Scientist: The target is a subfamily IA, variant 3 haloacid dehalogenase superfamily protein from Flexilinea flocculi: MVKGIIFDFNGTLFFDTDLQEEAWRVLFKKYKGRDLGLTEFQDFIHGRVNSDIMDYFFGNSASLEKRIQLMTEKEQTYRQIVRTKNGSPQFVKGAVELFDELQRRNIKFTIATASEISNVEFYFEVFPLKKWLSGPEAILYDNGTFPGKPAPDIYQRAAALIGEDPKDCMVVEDSLSGLRAAQDAGIGRIIAMRPEKDSEIIRQDQKIEAIIDDFTDFAERFL

The starting design is an 87-residue minibinder: MEDPEELLELLENIALIYIPREYGGGRDIVDEYFERAVERFSDEEIVEAVEELMDEVEEMGGIEESDRRKALNALRDVLRRLRERRR

Here is the predicted structure of the unmutated complex.
Amino acid sequence: MVKGIIFDFNGTLFFDTDLQEEAWRVLFKKYKGRDLGLTEFQDFIHGRVNSDIMDYFFGNSASLEKRIQLMTEKEQTYRQIVRTKNGSPQFVKGAVELFDELQRRNIKFTIATASEISNVEFYFEVFPLKKWLSGPEAILYDNGTFPGKPAPDIYQRAAALIGEDPKDCMVVEDSLSGLRAAQDAGIGRIIAMRPEKDSEIIRQDQKIEAIIDDFTDFAERFL
Amino acid sequence: MEDPEELLELLENIALIYIPREYGGGRDIVDEYFERAVERFSDEEIVEAVEELMDEVEEMGGIEESDRRKALNALRDVLRRLRERRR
């Protein structure tokens, strides 16, 4: 019997890849003076680590200060786009209904995100999260005190935050590193949200209970 | 004989890895850069370079505090990894 559910945020509760791409396109045009090509985002930015992206923008000669300033500017641009592009941002389909049902059934839940406090506060501002979660203190985010995914720490801490043993929890995650973190934390049930990467590896992993596209009928299917 | 620019490049790349969320799994890249650093440089050289970079990050303007913290945390991870190797 599931006593708690822990959700990843980006790529799980909020599909933001297009908004992230738009933020990079804005910055690319600013710094390179041309539009990013149709497939160029996919080839050089999407799924790449920061050092590779910075090398693409600046070559390998840019100072650390300039590289971090670009990252700050990208996150500021991303947040501005999220505020304005589609009116208000929307949770993945079925998530609101699921949160309401979890609350009705007295099943505890929280979010475990790689975001730091600046983006967490932003998400509490622009999503109706306070309907279910009192504030940033009710979720697990990156506060710099533990190693990131695929280390299990985030999911062990998230289970502790809601007062449950990991074996009695379910995790929903979209990335291989996050799914690995959940497995190594001893999470009892693991569901993958439609992965953009590593789909074949994820499909073949017997420890992953299911792969879903959204949260439609989630409680009926898994609870 | 050792190239101090190579050490700074490795450490600067580590500092950047924790900042954005587009790519999960950056930990294996940190492992690679760290192993390259300890292969080529002494612990004392690495500690000195890390401490200088941390001082630089502390003084940077035009960055968000969350990005400053991520960069500093990645650099602190290098120091932690060095201590763990000595056990």

Where do they meet?

Colleague: The binder's first helix and two loops lie against a target helix carrying Leu64, Ile68, Met71 and Thr72, while its fourth helix reaches the target's Glu116 and Ser118. All structures and binding effects here are computer predictions, not laboratory measurements.

Scientist: The first trial is Arg69→Pro, in the binder's fourth helix, where arginine grazes the target's Ile117. Is it correct that this is predicted to outperform the starting design?

Colleague: Incorrect; it underperforms. Proline makes no lasting target contact. It lacks a backbone NH and probably disturbs the helix, so the start remains the current lead.

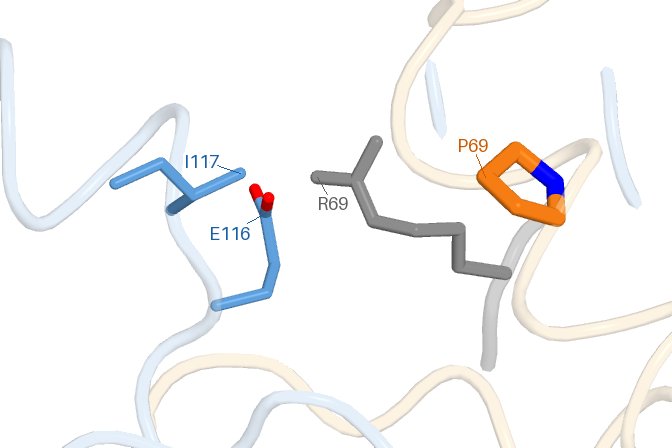
Arg69→Pro near Glu116 and Ile117, with the old side chain gray, the new one orange and target residues blue. Here and below, any dashes link polar atoms that lie close in one sampled model; only those that persist from model to model count as bonds in the text.

Scientist: The binder's loop residue Met60 rests against the target's Leu64, Glu65 and Ile68. Would Met60→Arg improve predicted binding?

Colleague: No, a large setback. The variant has no reliable docking position, so its contacts are unknown. A charged group plausibly suits this largely greasy patch poorly.

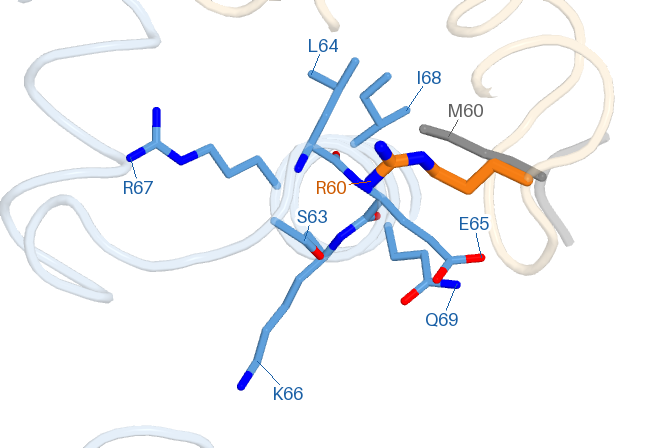
Met60→Arg overlaid on the earlier design's pose, near the target's Leu64, Glu65 and Ile68.

Scientist: Asn73, in the binder's fourth helix, only brushes the target's Gly144. Is Asn73→His predicted to bind more strongly or more weakly?

Colleague: Neither; it's about on par. Histidine leans on Gly144 and hydrogen-bonds to its backbone, but the binder's Ala15 leaves the target's Leu64. These may offset each other, and asparagine stays.

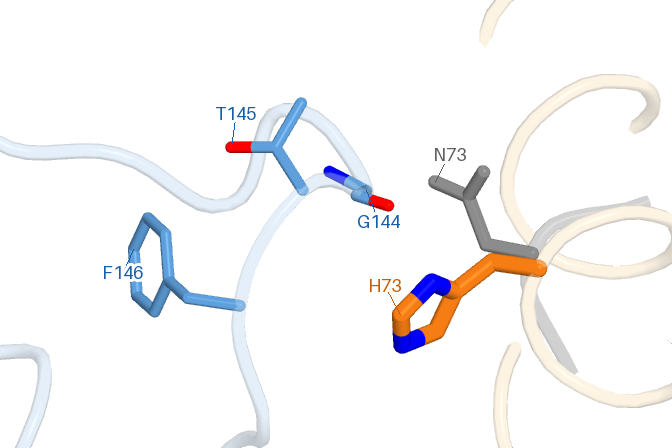
Asn73→His beside the target's Gly144, Thr145 and Phe146.

Scientist: Ile17, in the binder's first helix, makes glancing contact with the target's Asn50. What's the predicted effect of Ile17→Asn?

Colleague: Positive. Asparagine settles against the target's Val49 and Ser51, hydrogen-bonding to the backbone of Asn50 and Ser51 and to the Ser51 side chain. Its amide likely satisfies polar groups that isoleucine cannot. This becomes the current lead.

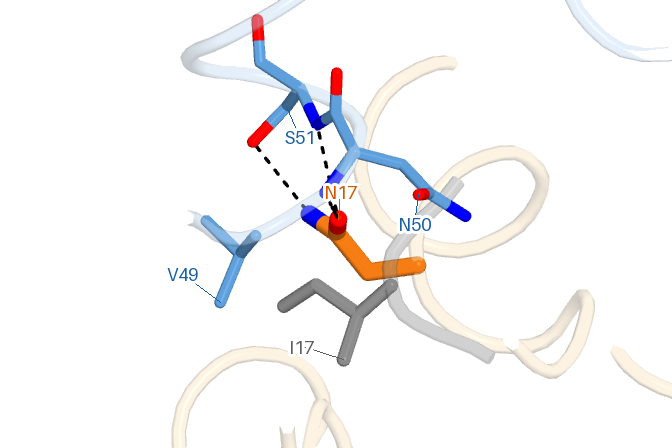
Ile17→Asn beside the target's Val49, Asn50 and Ser51.

Scientist: The binder's loop residue Glu64 lies against the target's Thr72, bonds to it through the backbone, and forms a salt bridge with the target's Arg79. Is Glu64→Ser expected to outperform the current lead?

Colleague: It is. Serine keeps only the backbone hydrogen bond, so the salt bridge appears dispensable, though the contacts don't explain the gain. Ser64 joins Asn17 in the current lead.

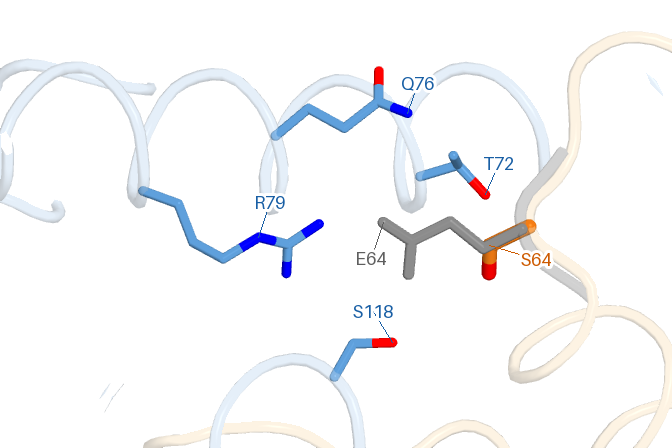
Glu64→Ser with the target's Thr72, Gln76, Arg79 and Ser118.

Scientist: Lys70, in the binder's fourth helix, now touches the target's Gly144 and pairs with its Asp142. Would Lys70→Met improve predicted binding?

Colleague: Yes, an improvement. Methionine gives up the salt bridge and nestles against the target's Asn143 and Gly144, while the binder's Tyr18 gains a hydrogen bond to the Gly144 backbone. An uncharged chain may fit this loop more closely. Met70 is carried forward too.

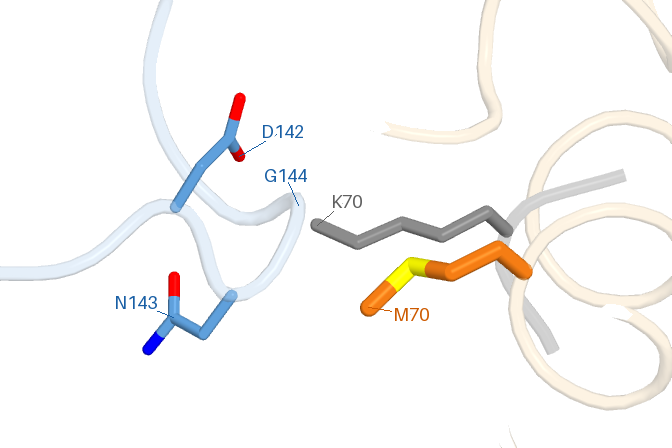
Lys70→Met beside the target's Asp142, Asn143 and Gly144.

Scientist: The binder's Ser64 has just its backbone bond to the target's Thr72. With Met70 present, is the reversal Ser64→Glu stronger or weaker in the predictions?

Colleague: Neither, roughly level. Glutamate keeps that bond and regains the bridge to the target's Arg79, but also sits near the target's negative Glu116, which may cancel the benefit. Serine stays, though its advantage seems to depend on context.

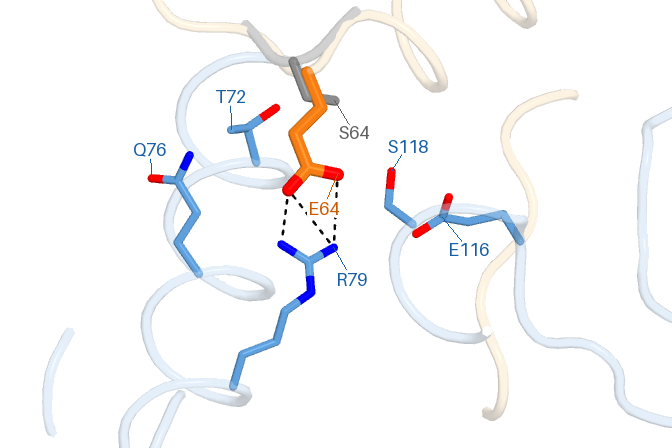
Ser64→Glu with the target's Thr72, Arg79 and Glu116.

Scientist: Ile19, in a binder loop, presses against the target's Ile68 and Met71 and makes a backbone hydrogen bond to its Asn50. What's the modelled effect of Ile19→Val?

Colleague: Strongly negative. The backbone bond survives, but both hydrophobic contacts go, and the binder's Tyr18 and Glu22 lose hydrogen bonds to the target. Valine, one carbon smaller, is probably too short to reach.

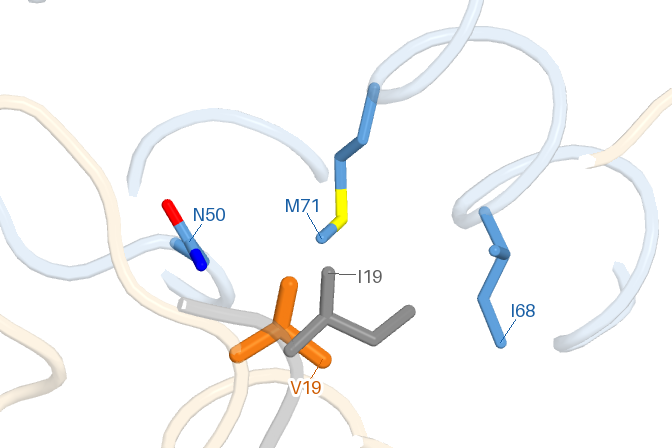
Ile19→Val with the target's Asn50, Ile68 and Met71.

Scientist: Ile19→Leu puts a side chain of isoleucine's size at that Ile68 and Met71 patch. Is it predicted to outperform the current lead?

Colleague: No, it underperforms. Leucine retains isoleucine's contacts, yet the neighboring binder residues Tyr18, Arg21 and Glu22 lose hydrogen bonds to the target. Different branching may shift the loop, suggesting that shape matters alongside size.

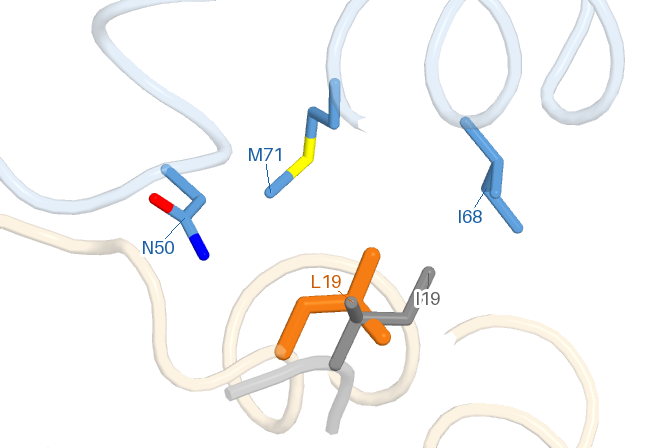
Ile19→Leu with the target's Asn50, Ile68 and Met71.

Scientist: Leu53, in the binder's third helix, sits against the target's Leu64. Would Leu53→Ile improve predicted binding?

Colleague: No, it's a lateral change. Isoleucine only skims Leu64, so close contact from this position seems to matter little. Leucine stays.

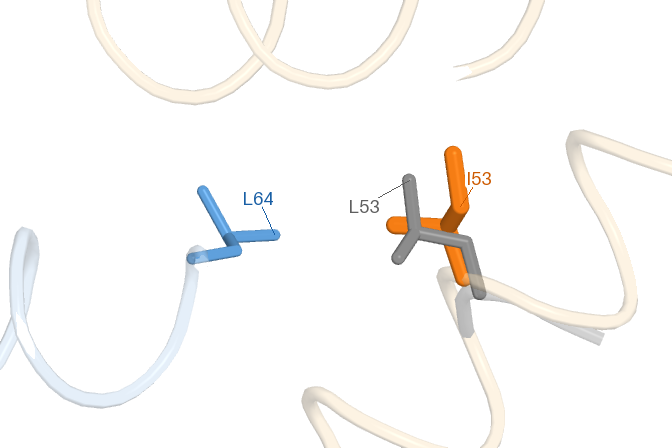
Leu53→Ile beside the target's Leu64.

Scientist: Asp28, in the binder's second helix, has no consistent target contact. Is Asp28→Tyr expected to be stronger or weaker?

Colleague: Neither, about the same. Tyrosine reaches the target's Val49, but a contact at the rim probably buries too little to help. The swap isn't kept.

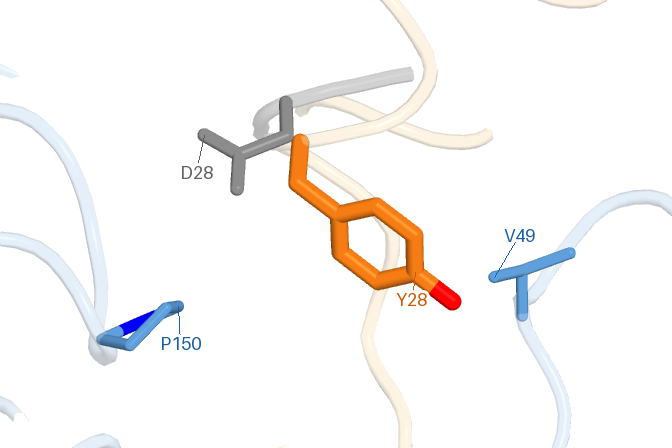
Asp28→Tyr near the target's Val49 and Pro150.

Scientist: The binder's loop residue Ile63 lies against the target's Ile68 and Gln69. What's the predicted effect of Ile63→Asn?

Colleague: Sharply negative. Asparagine merely brushes the target's Gln69 and Thr72, and the binder's Gly61 loses its backbone bond to Gln69. Isoleucine likely anchors this loop through hydrophobic contact that an amide cannot replace.

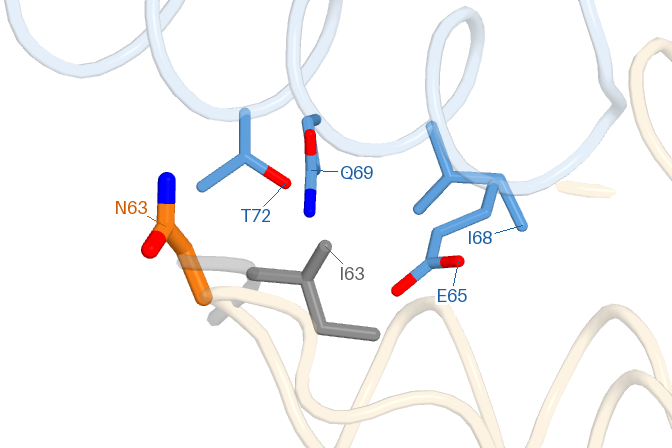
Ile63→Asn with the target's Ile68, Gln69 and Thr72.

Scientist: Ser64→Lys puts a positive charge where the binder's backbone bonds to the target's Thr72. Is it correct that this outperforms the current lead in the predictions?

Colleague: Incorrect; it falls far behind. Lysine forms a salt bridge with the target's Glu116 and a hydrogen bond with its Ser118, but the Thr72 bond disappears, and the binder's Arg21 leaves the target's Met71. Serine and glutamate both keep the Thr72 bond, so lysine may pull the loop out of position.

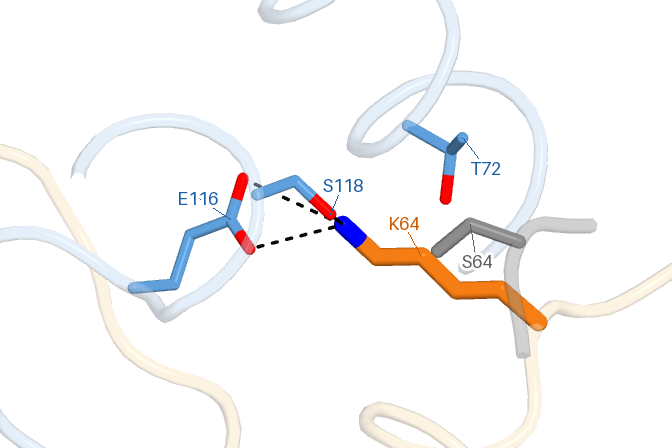
Ser64→Lys with the target's Thr72, Glu116 and Ser118.

Scientist: Asp67, in the binder's fourth helix, also hydrogen-bonds to the target's Thr72. Would Asp67→Thr improve predicted binding?

Colleague: No, a major setback. Threonine loses that bond and only grazes the target's Ile68 and Thr72, while the binder's Tyr18 and Arg21 lose their bonds to the target's Gly144 and Met71. Aspartate's carboxylate probably helps fix the binder's position along the target helix.

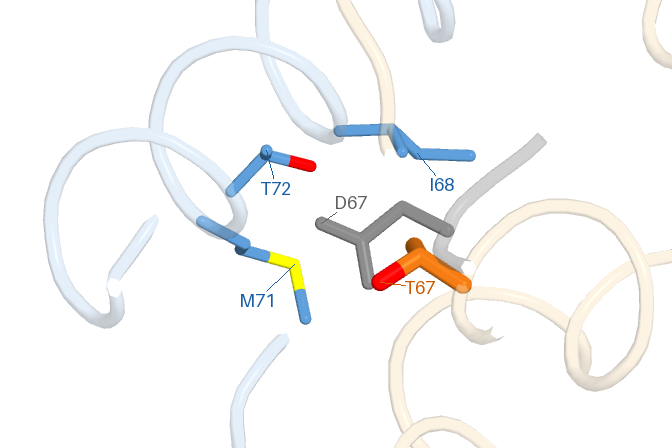
Asp67→Thr with the target's Ile68, Met71 and Thr72.

Scientist: Back at the binder's Ile19, which touches the target's Asn50, Ile68 and Met71, is Ile19→Met predicted to be stronger or weaker?

Colleague: Weaker. Methionine keeps those contacts, but the binder's Arg21 comes away from Met71. As with leucine, reaching the patch seems to limit the damage compared with valine, without reproducing isoleucine's fit.

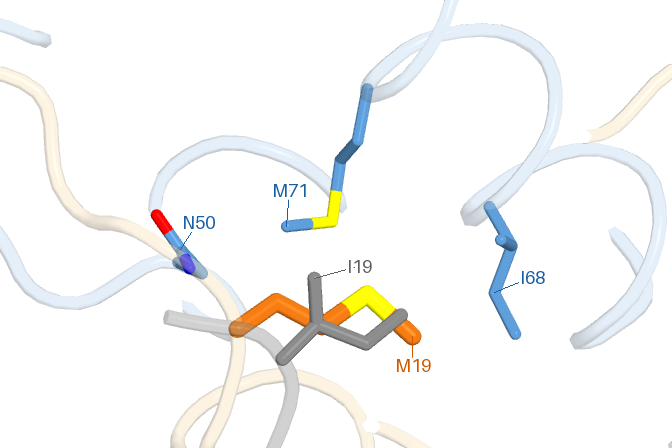
Ile19→Met with the target's Asn50, Ile68 and Met71.

Scientist: The binder's Asn17 hydrogen-bonds to the target's Asn50 and Ser51. What's the computed effect of Asn17→Thr?

Colleague: Negative. Threonine loses those bonds and makes only slight contact with Asn50, much like the original isoleucine. Polarity alone seems insufficient; the amide's reach and geometry probably matter.

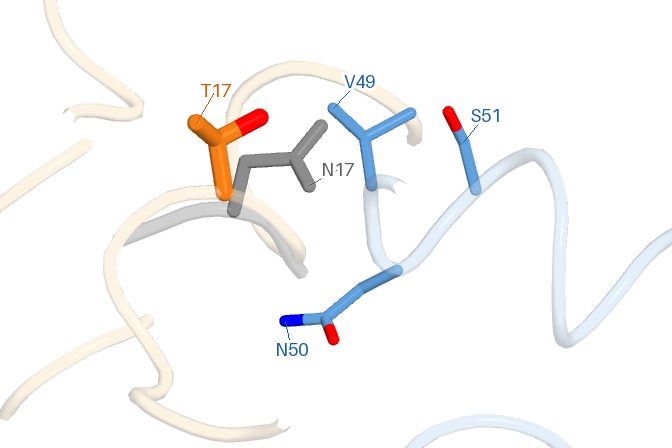
Asn17→Thr beside the target's Val49, Asn50 and Ser51.

Scientist: Which design comes out best overall?

Colleague: The one carrying Ile17→Asn/Glu64→Ser/Lys70→Met. It is predicted to bind far better than the start, with a confidently modelled interface.

Its sequence is: MEDPEELLELLENIALNYIPREYGGGRDIVDEYFERAVERFSDEEIVEAVEELMDEVEEMGGISESDRRMALNALRDVLRRLRERRR

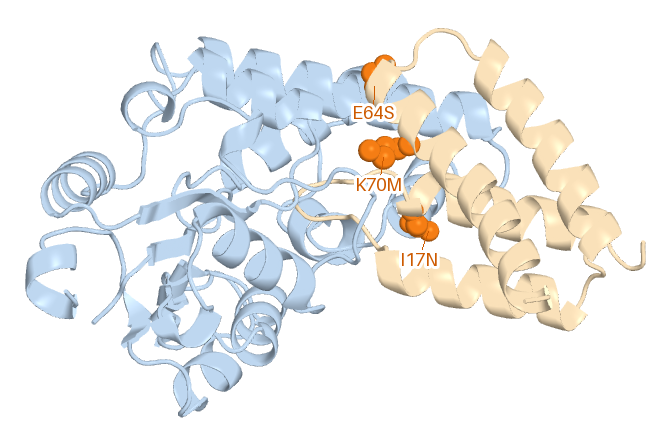
The final complex, with the target pale blue, the binder pale orange and side chains that differ from the start as orange spheres.

Scientist: So what does this target want from a binder?

Colleague: The predictions favor hydrophobic side chains against the target helix that carries Leu64, Ile68 and Met71: methionine at binder position 60, and isoleucine at 19 and 63. Position 19 is particular about shape, with even close relatives falling short.

Around that patch, they favor well-placed hydrogen bonds. The binder's Asn17 engages the target's Asn50 and Ser51, while its Asp67 and the backbone at 64 hold the target's Thr72. Serine suits position 64, with glutamate comparable once Met70 is present. At 70, methionine is preferred to lysine against the target's Asn143 and Gly144.

They disfavor arginine at binder position 60, asparagine at 63, lysine at 64, threonine at 17 or 67, and proline at 69 in the helix. Extra rim contacts from 28 or 73 bring no clear predicted gain, and a new salt bridge appears a poor trade when it costs the backbone bond to Thr72.